# A minibinder against a bacterial DUF4911 domain-containing protein

## The target surface

The surface covered by the binder lay mainly on two helical stretches of a bacterial DUF4911 domain-containing protein, where aromatic and aliphatic side chains were bordered by acidic ones. All structures and binding effects described here were computed, and experiments might show something different.

Target sequence: MDSPLSKRYYRLSRASIGYLRFILESYDGLLFARTLDSVGALVEIAYPPSRAVDAEALLTALSAEIPLLEVPPPPAEDYRPL

Starting minibinder, 74 residues: SYFRFFRIMFLASRGSAPMFERALRYFVRRNRGHADELRRGLEQIIALAKAEGDEALARVAERVLADLEREMRQ

The two are predicted to dock like this:
Amino acid sequence: MDSPLSKRYYRLSRASIGYLRFILESYDGLLFARTLDSVGALVEIAYPPSRAVDAEALLTALSAEIPLLEVPPPPAEDYRPL
Amino acid sequence: SYFRFFRIMFLASRGSAPMFERALRYFVRRNRGHADELRRGLEQIIALAKAEGDEALARVAERVLADLEREMRQ
């Protein structure tokens, strides 16, 4: 049975993608990231709603340290959903 | 510099010493080959936590640093 995840979308610099992934790995199981567009550095961040307080605190802290531009969910034709 | 990573963990974990400790220990474990950089970053985050008056997170970072230094002597 699938649980819906909360999803947020960000653009960042390509140089920051590695930094982002490195940080998220320290929070095993809290946030799930996938790169939708490597050139434009579009990233989907997913997390369980039951963990939203912690996940959103991490995203807020990240935004204070690296440039993350939150964007609307992209059109489906720009990527293939799972 | 690992301090930038530790600062993010500190900001994300205000009010949750267990969350901070879990993230720090995971990061330190994954990066044990860079012990000098880890030590310096931990010293910096201890100083930041004390300057912010967050004694609980300062103690977490101090314990993690002490454990790292013990491992470095082995």
């Amino acid at each position: 049975m699938d649980s819906p995840l909360s999803k947020r979308y960000y653009r960042l610099s390509r140089a920051s993608i590695g930094y982002l992934r490195f940080i998220l790995e320290s929070y095993d199981g809290l946030l799930f990231a996938r790169t939708l567009d490597s050139v434009g550095a579009l990233v989907e961040i997913a997390y369980p709603p039951s963990r939203a307080v912690d996940a959103e605190a991490l995203l807020t802290a990240l935004s204070a340290e690296i440039p993350l531009l939150e964007v609307p969910p992209p059109p489906a034709e720009d990527y293939r959903p799972l | 510099s690992y301090f930038r990573f530790f600062r993010i963990m500190f900001l994300a974990s205000r009010g949750s010493a267990p969350m901070f400790e879990r993230a720090l220990r995971y990061f330190v474990r994954r990066n044990r080959g860079h012990a000098d950089e880890l030590r310096r970053g931990l010293e910096q985050i201890i100083a930041l936590a004390k300057a912010e008056g967050d004694e609980a997170l300062a103690r977490v970072a101090e314990r993690v640093l002490a454990d790292l230094e013990r491992e470095m002597r082995q």

On the binder's first helix, Phe5, Ile8, Met9 and Ala12 met a largely hydrophobic patch that included target Tyr19, Ile23, Tyr27, Leu58 and Leu62, while binder Arg4 and Arg7 engaged target Glu65. The second helix ran past target Phe22, Glu25, Ser26, Tyr27 and Asp54. Each variant was made from the baseline, meaning the best design up to that point, and compared with it.

## The face around target Phe22 and Ser26

With Y26R, in the second helix, the design was predicted to bind far more tightly and became the baseline. The tyrosine had rested against target Glu25 and Ser26. Arginine kept the Ser26 contact, reached target Asp28 and hydrogen-bonded to the Glu25 backbone. Elsewhere, binder Leu11 met target Ala61, and binder Arg14 met target Ala57. A flexible side chain may have suited this polar edge better than a rigid ring.

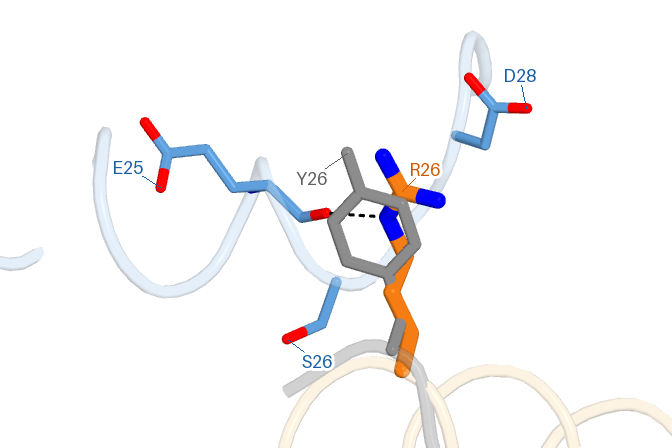
Y26R beside target Glu25, Ser26 and Asp28, with the old side chain in gray, the new one in orange and target residues in blue. Throughout, dashed lines are the polar contacts of just the one model drawn; the text goes by what most predictions agree on, which may be fewer bonds.

N31V, further along the same helix, scored below the baseline and was set aside. Asparagine and valine both only grazed target Phe22. Binder Arg30 gained contacts with target Phe22 and Ser26, while binder Arg14 left target Ala57. These shifts did not clearly explain the decline, though valine's modest helix propensity may have contributed.

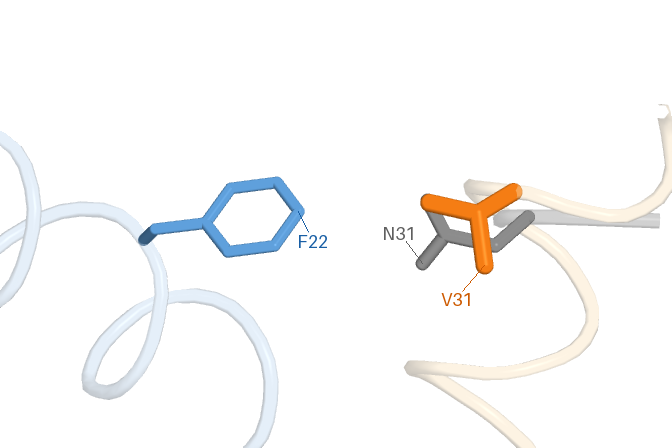
N31V shown with target Phe22.

Combining F5Q in the first helix with R14Q in the following loop gave a poorer predicted binder. Gln5 still lay against target Tyr19, Phe22 and Ile23, and Gln14 against target Ala57, but binder Met9 lost target Ile23. A polar amide among hydrophobic groups could have been costly, as could the loss of positive charge near an acidic surface. The two effects could not be separated.

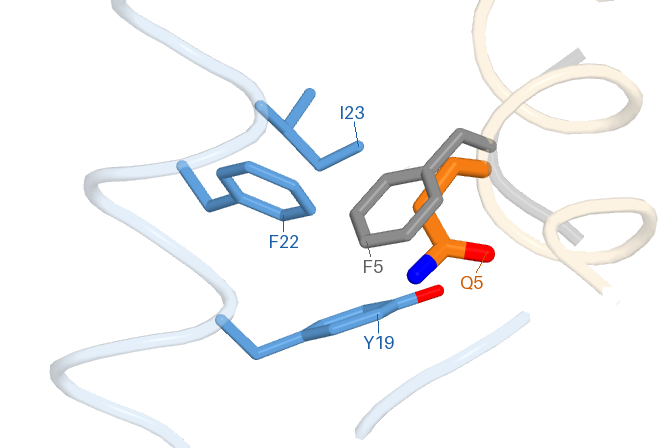
F5Q shown with target Tyr19, Phe22 and Ile23.

A23P, in the second helix, strengthened the modelled interaction and was carried forward. Alanine had touched only target Tyr27, whereas proline also lay against target Ser26, although binder Ile8 lost its contact with target Ile23. Proline often strains a helix, but here its compact ring may have filled a shallow space well enough to offset that cost.

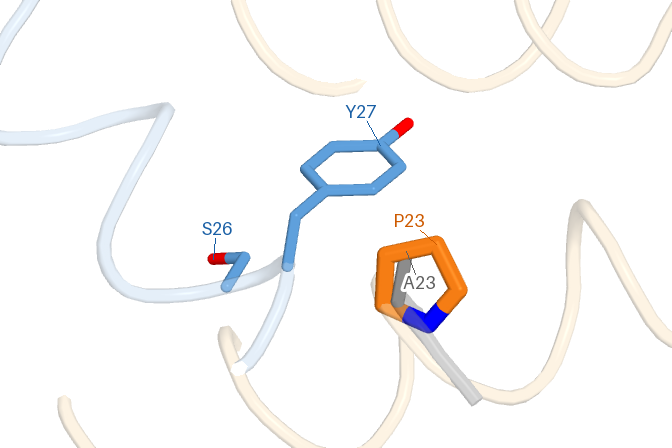
A23P beside target Ser26 and Tyr27.

On the baseline now containing Arg26 and Pro23, R26K left predicted binding about the same. Lysine reproduced the hydrogen bond to the backbone of target Glu25 and the contacts with target Ser26 and Asp28, adding a salt bridge to the latter. Ion pairs at an interface edge compete with water, which may be why this one brought no clear benefit. Arginine was retained.

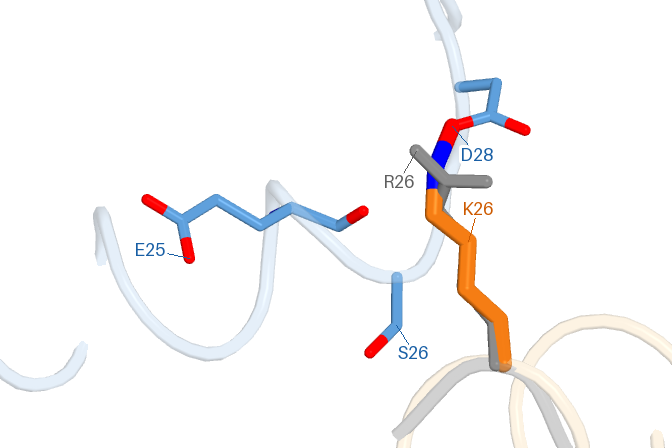
R26K beside target Glu25, Ser26 and Asp28.

The second-helix mutation N31S scored level with the baseline and was not adopted. Serine, like asparagine, hardly reached target Phe22. Binder Ile8 regained target Ile23, and binder Arg30 settled against target Phe22 and hydrogen-bonded to its backbone, without an evident net effect.

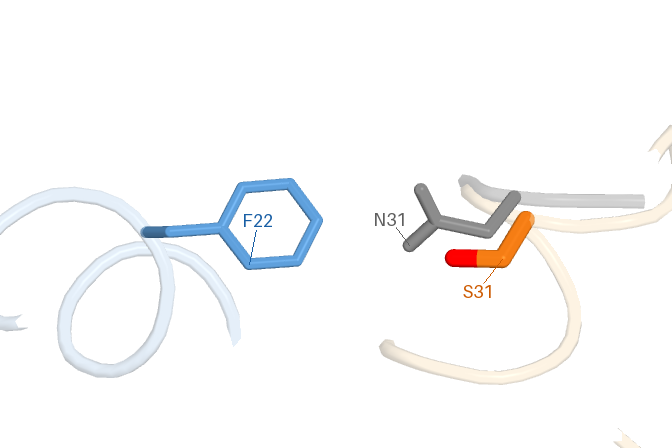
N31S shown with target Phe22.

## The region around target Tyr27

The P23R variant, altered in the second helix, scored far below the baseline. Proline had fitted against target Ser26 and Tyr27, but with arginine the binder could not be placed reliably, so there were no new contacts to inspect. A long, charged side chain was probably hard to accommodate where the two proteins approached so closely.

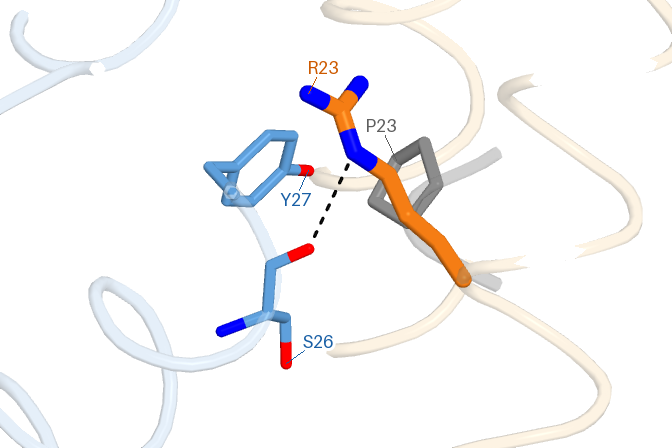
P23R shown with target Ser26 and Tyr27.

At the same position, P23W made the modelled interaction much weaker. Tryptophan kept the contact with target Tyr27 but gave up target Ser26, and binder Met9 lost target Ile23. New contacts from binder Arg14 to target Val53 and from binder Arg26 to target Asp28, the latter a salt bridge, did not compensate. The bulky indole may have shifted the helices out of their close fit.

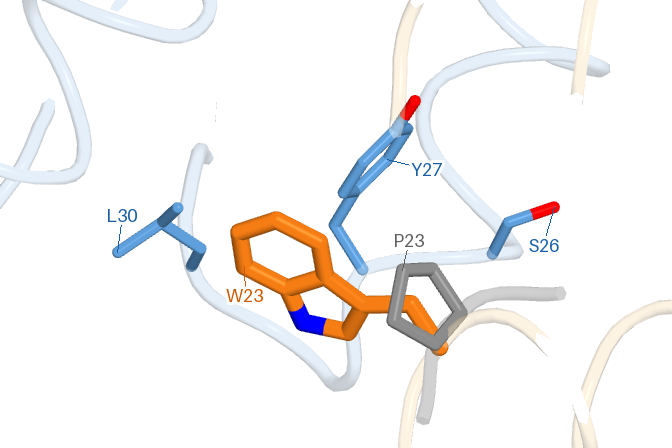
P23W shown with target Ser26, Tyr27 and Leu30.

A12E, in the first helix, produced a far poorer predicted binder. The alanine methyl group had sat against target Leu58. Glutamate additionally touched target Tyr27 and Ala57, but brought its negative charge close to target Asp54. Repulsion and the partial burial of a carboxylate plausibly outweighed the wider contact.

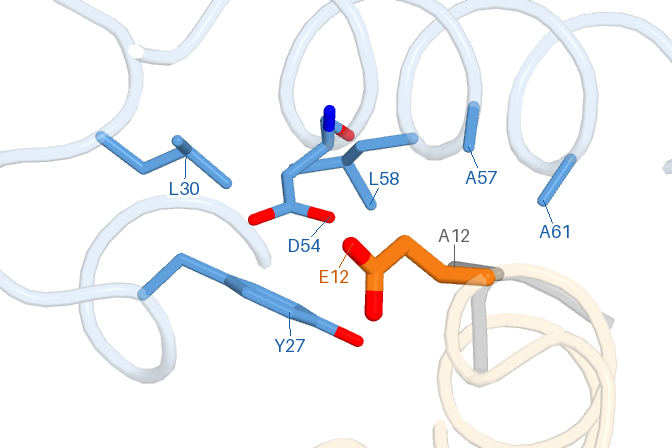
A12E among target Tyr27, Leu30, Asp54, Ala57, Leu58 and Ala61.

With M9S, about a turn earlier in that helix, the design was predicted to bind far more weakly. Methionine had spanned target Ile23 and Tyr27, whereas serine only brushed Tyr27. Binder Phe5 moved from target Tyr19 and Phe22 towards target Ser26 and Tyr27, and binder Arg14 lost target Ala57. This suggested that removing the long nonpolar side chain left a gap that repacking could not repair.

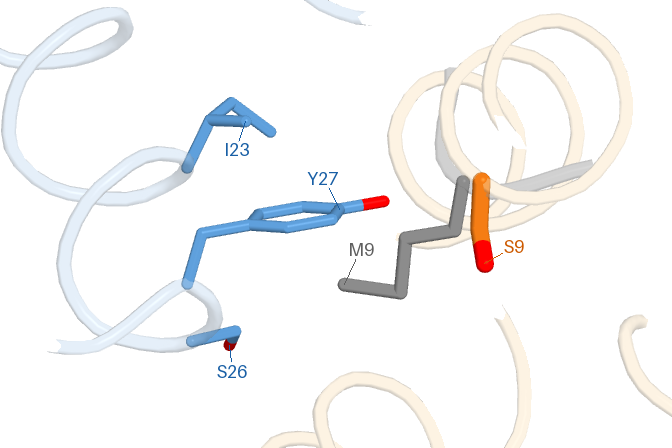
M9S beside target Ile23, Ser26 and Tyr27.

## The acidic rim and the hydrophobic centre

R26L, in the second helix, made no appreciable difference to the modelled interaction, and the baseline stood. Leucine touched only target Ser26, giving up both the hydrogen bond to target Glu25 and the contact with target Asp28. Those polar interactions therefore seemed dispensable, and the earlier gain from Y26R probably owed more to removing tyrosine than to adding a charge.

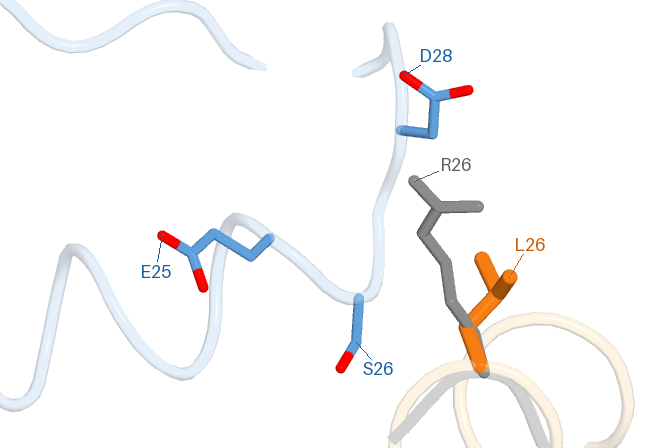
R26L shown with target Glu25, Ser26 and Asp28.

The first-helix mutation I8H scored far below the baseline. Isoleucine had nestled against target Leu62 and Glu65, while the histidine variant yielded no dependable bound arrangement. A flat, polar imidazole was presumably a poor substitute for a branched hydrocarbon in this mostly nonpolar part of the site.

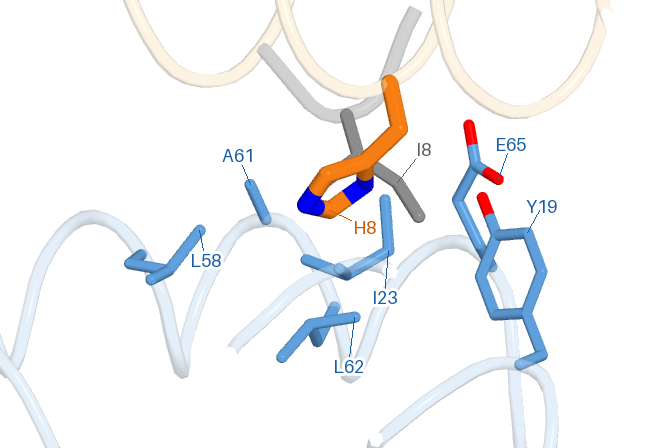
I8H shown with target Tyr19, Ile23, Leu58, Ala61, Leu62 and Glu65.

Introduced together in the second helix, R30H and N31H left predicted binding essentially unchanged and were not kept. Arg30 had formed a salt bridge with target Glu25, which His30 scarcely reached, and His31 remained as marginal to target Phe22 as the asparagine had been. Binder Phe27 lost target Phe22, while binder Ile8 regained target Ile23 and binder Arg26 paired with target Asp28. Either the lost contacts mattered little or the gains balanced them.

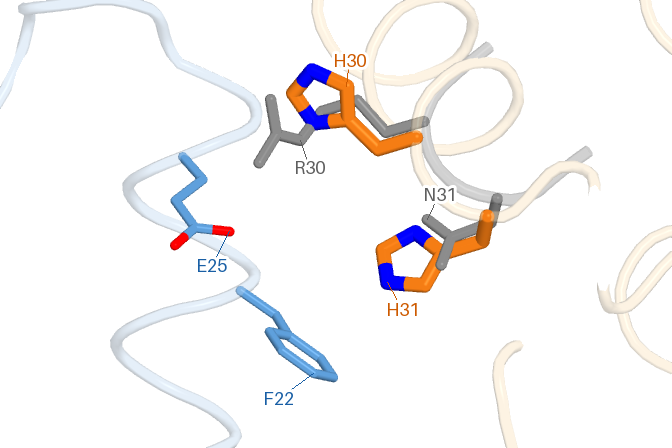
R30H and N31H shown with target Phe22 and Glu25.

P23V, earlier in the same helix, weakened the modelled interaction. Valine touched target Tyr27 but, unlike proline, missed target Ser26, and binder Arg14 parted from target Ala57. The penalty was smaller than with arginine or tryptophan, consistent with a site that favored compact side chains and proline's shape in particular.

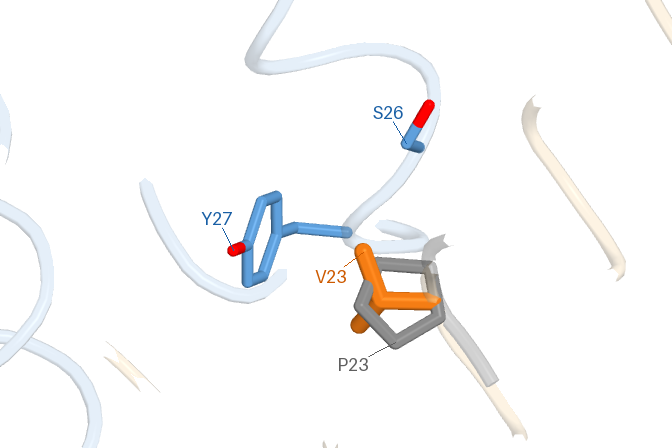
P23V beside target Ser26 and Tyr27.

The P23D variant was a much poorer predicted binder than the baseline. No trustworthy complex emerged to compare with proline's fit against target Ser26 and Tyr27. Since aspartate is fairly small, bulk alone seemed an unlikely cause. Its charge may have been unwelcome against an aromatic ring on an already acidic surface.

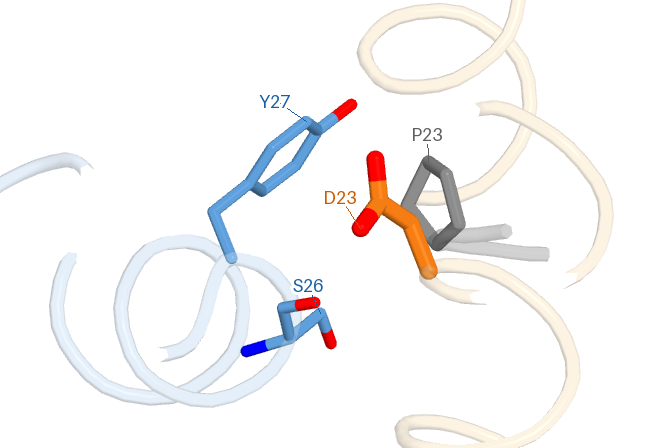
P23D shown with target Ser26 and Tyr27.

## Contacts across the two target helices

With L11P, in the first helix, the modelled interaction became far weaker. Leucine had rested on target Ala61, and the position of the mutant on the target was too uncertain to interpret. Proline lacks the amide hydrogen needed for helical hydrogen bonding, so it may have distorted the segment carrying binder Ile8 and Ala12. Its benefit at binder position 23 evidently depended on that setting.

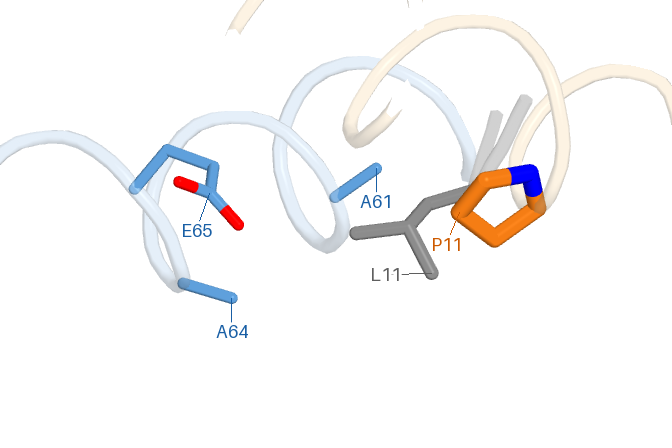
L11P shown with target Ala61, Ala64 and Glu65.

M19I, in the second helix, scored about the same as the baseline, and methionine stayed. The original side chain had leaned on target Asp54, whereas isoleucine made only glancing contact. Binder Arg26 also gained a salt bridge with target Asp28. A nonpolar contact with an aspartate probably contributed little to begin with.

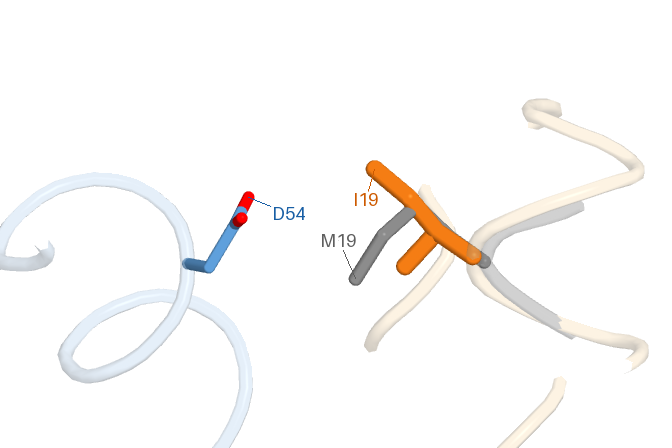
M19I shown with target Asp54.

A variant pairing A12L in the first helix with F27V in the second was predicted to bind much more weakly. Leu12 touched target Tyr27 and Ala61 as well as Leu58, and Val27 still met target Phe22. However, binder Arg4 lost its hydrogen bond to the backbone of target Glu65, and binder Arg14 and Arg30 lost their packing against target Ala57 and Glu25, respectively. The larger residue at position 12 may have wedged the surfaces apart, although neither mutation was tested alone.

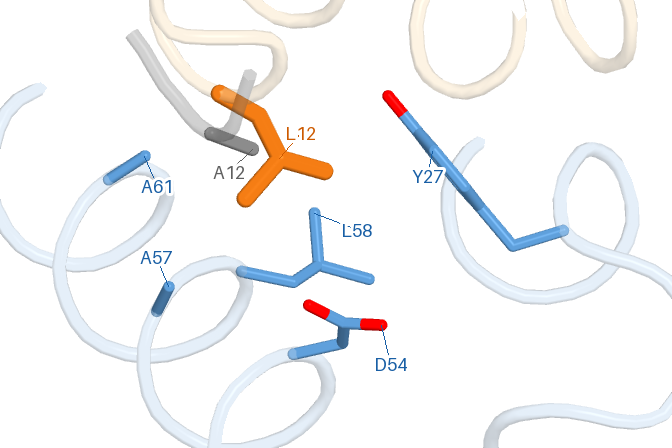
A12L among target Tyr27, Asp54, Ala57, Leu58 and Ala61.

Pairing F5A in the first helix with F27L in the second gave a better predicted binder, which became the baseline. Phe5 had lain against target Tyr19, Phe22 and Ile23, whereas Ala5 hydrogen-bonded to Tyr19 through its own backbone. Leu27 preserved the contact with target Phe22, which binder Tyr2 now also reached. Binder Ile8 replaced Met9 against target Ile23, and binder Arg30 lost its packing against target Glu25. Removing two large rings may have let their neighbours settle more comfortably, but the gain could not be assigned to either mutation.

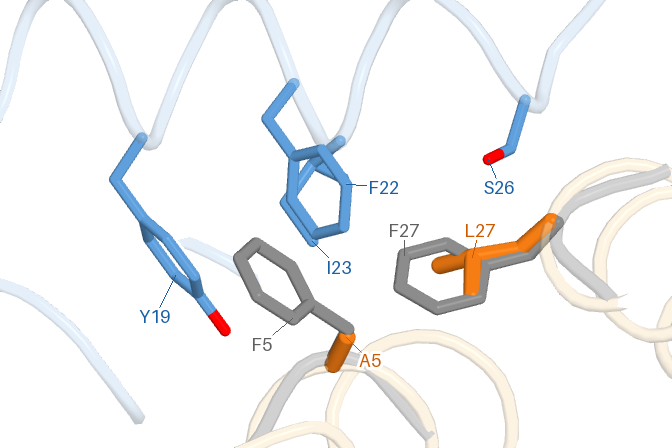
F5A and F27L shown with target Tyr19, Phe22, Ile23 and Ser26.

## The interface as a whole

The best design overall carried F5A, A23P, Y26R and F27L. It was predicted to bind far more tightly than the starting design, and its interface was modelled with confidence.

Final sequence: SYFRAFRIMFLASRGSAPMFERPLRRLVRRNRGHADELRRGLEQIIALAKAEGDEALARVAERVLADLEREMRQ

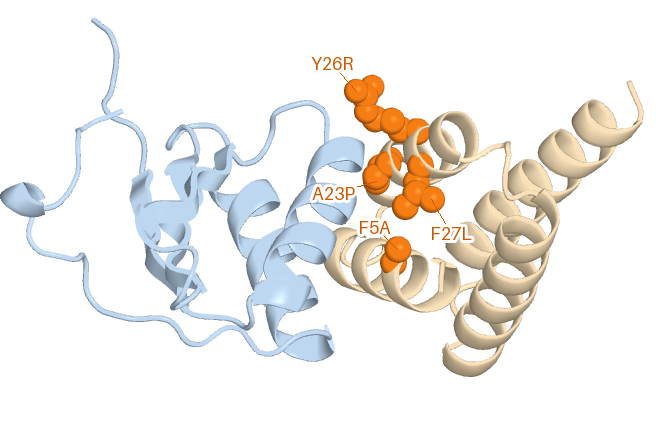
The whole final complex, with the target in pale blue, the binder in pale orange and side chains that differ from the start as orange spheres.

The predictions favored a closely fitted nonpolar centre, apparently carried by binder positions 8, 9, 12 and 23. This meant a branched hydrophobic residue at 8, between target Ile23 and Leu62, and a long nonpolar one at 9, against target Tyr27. It also meant a small residue at 12, over target Leu58, and a compact one at 23, with proline the best of those tried against target Ser26 and Tyr27. Alanine at binder position 5 and leucine at 27 were favored as a pair.

At the rim, binder Arg7, Arg14 and Arg30 paired with target Glu65, Asp54 and Glu25, respectively, although no variant isolated their contributions. Binder position 26 accepted arginine, lysine or leucine, and positions 19 and 30 tolerated the replacements tried. The predictions argued against tyrosine at binder position 26, valine at 31, proline at 11, polar residues at 8 or 9, negative charge and possibly bulk at 12, and any large or charged side chain at 23.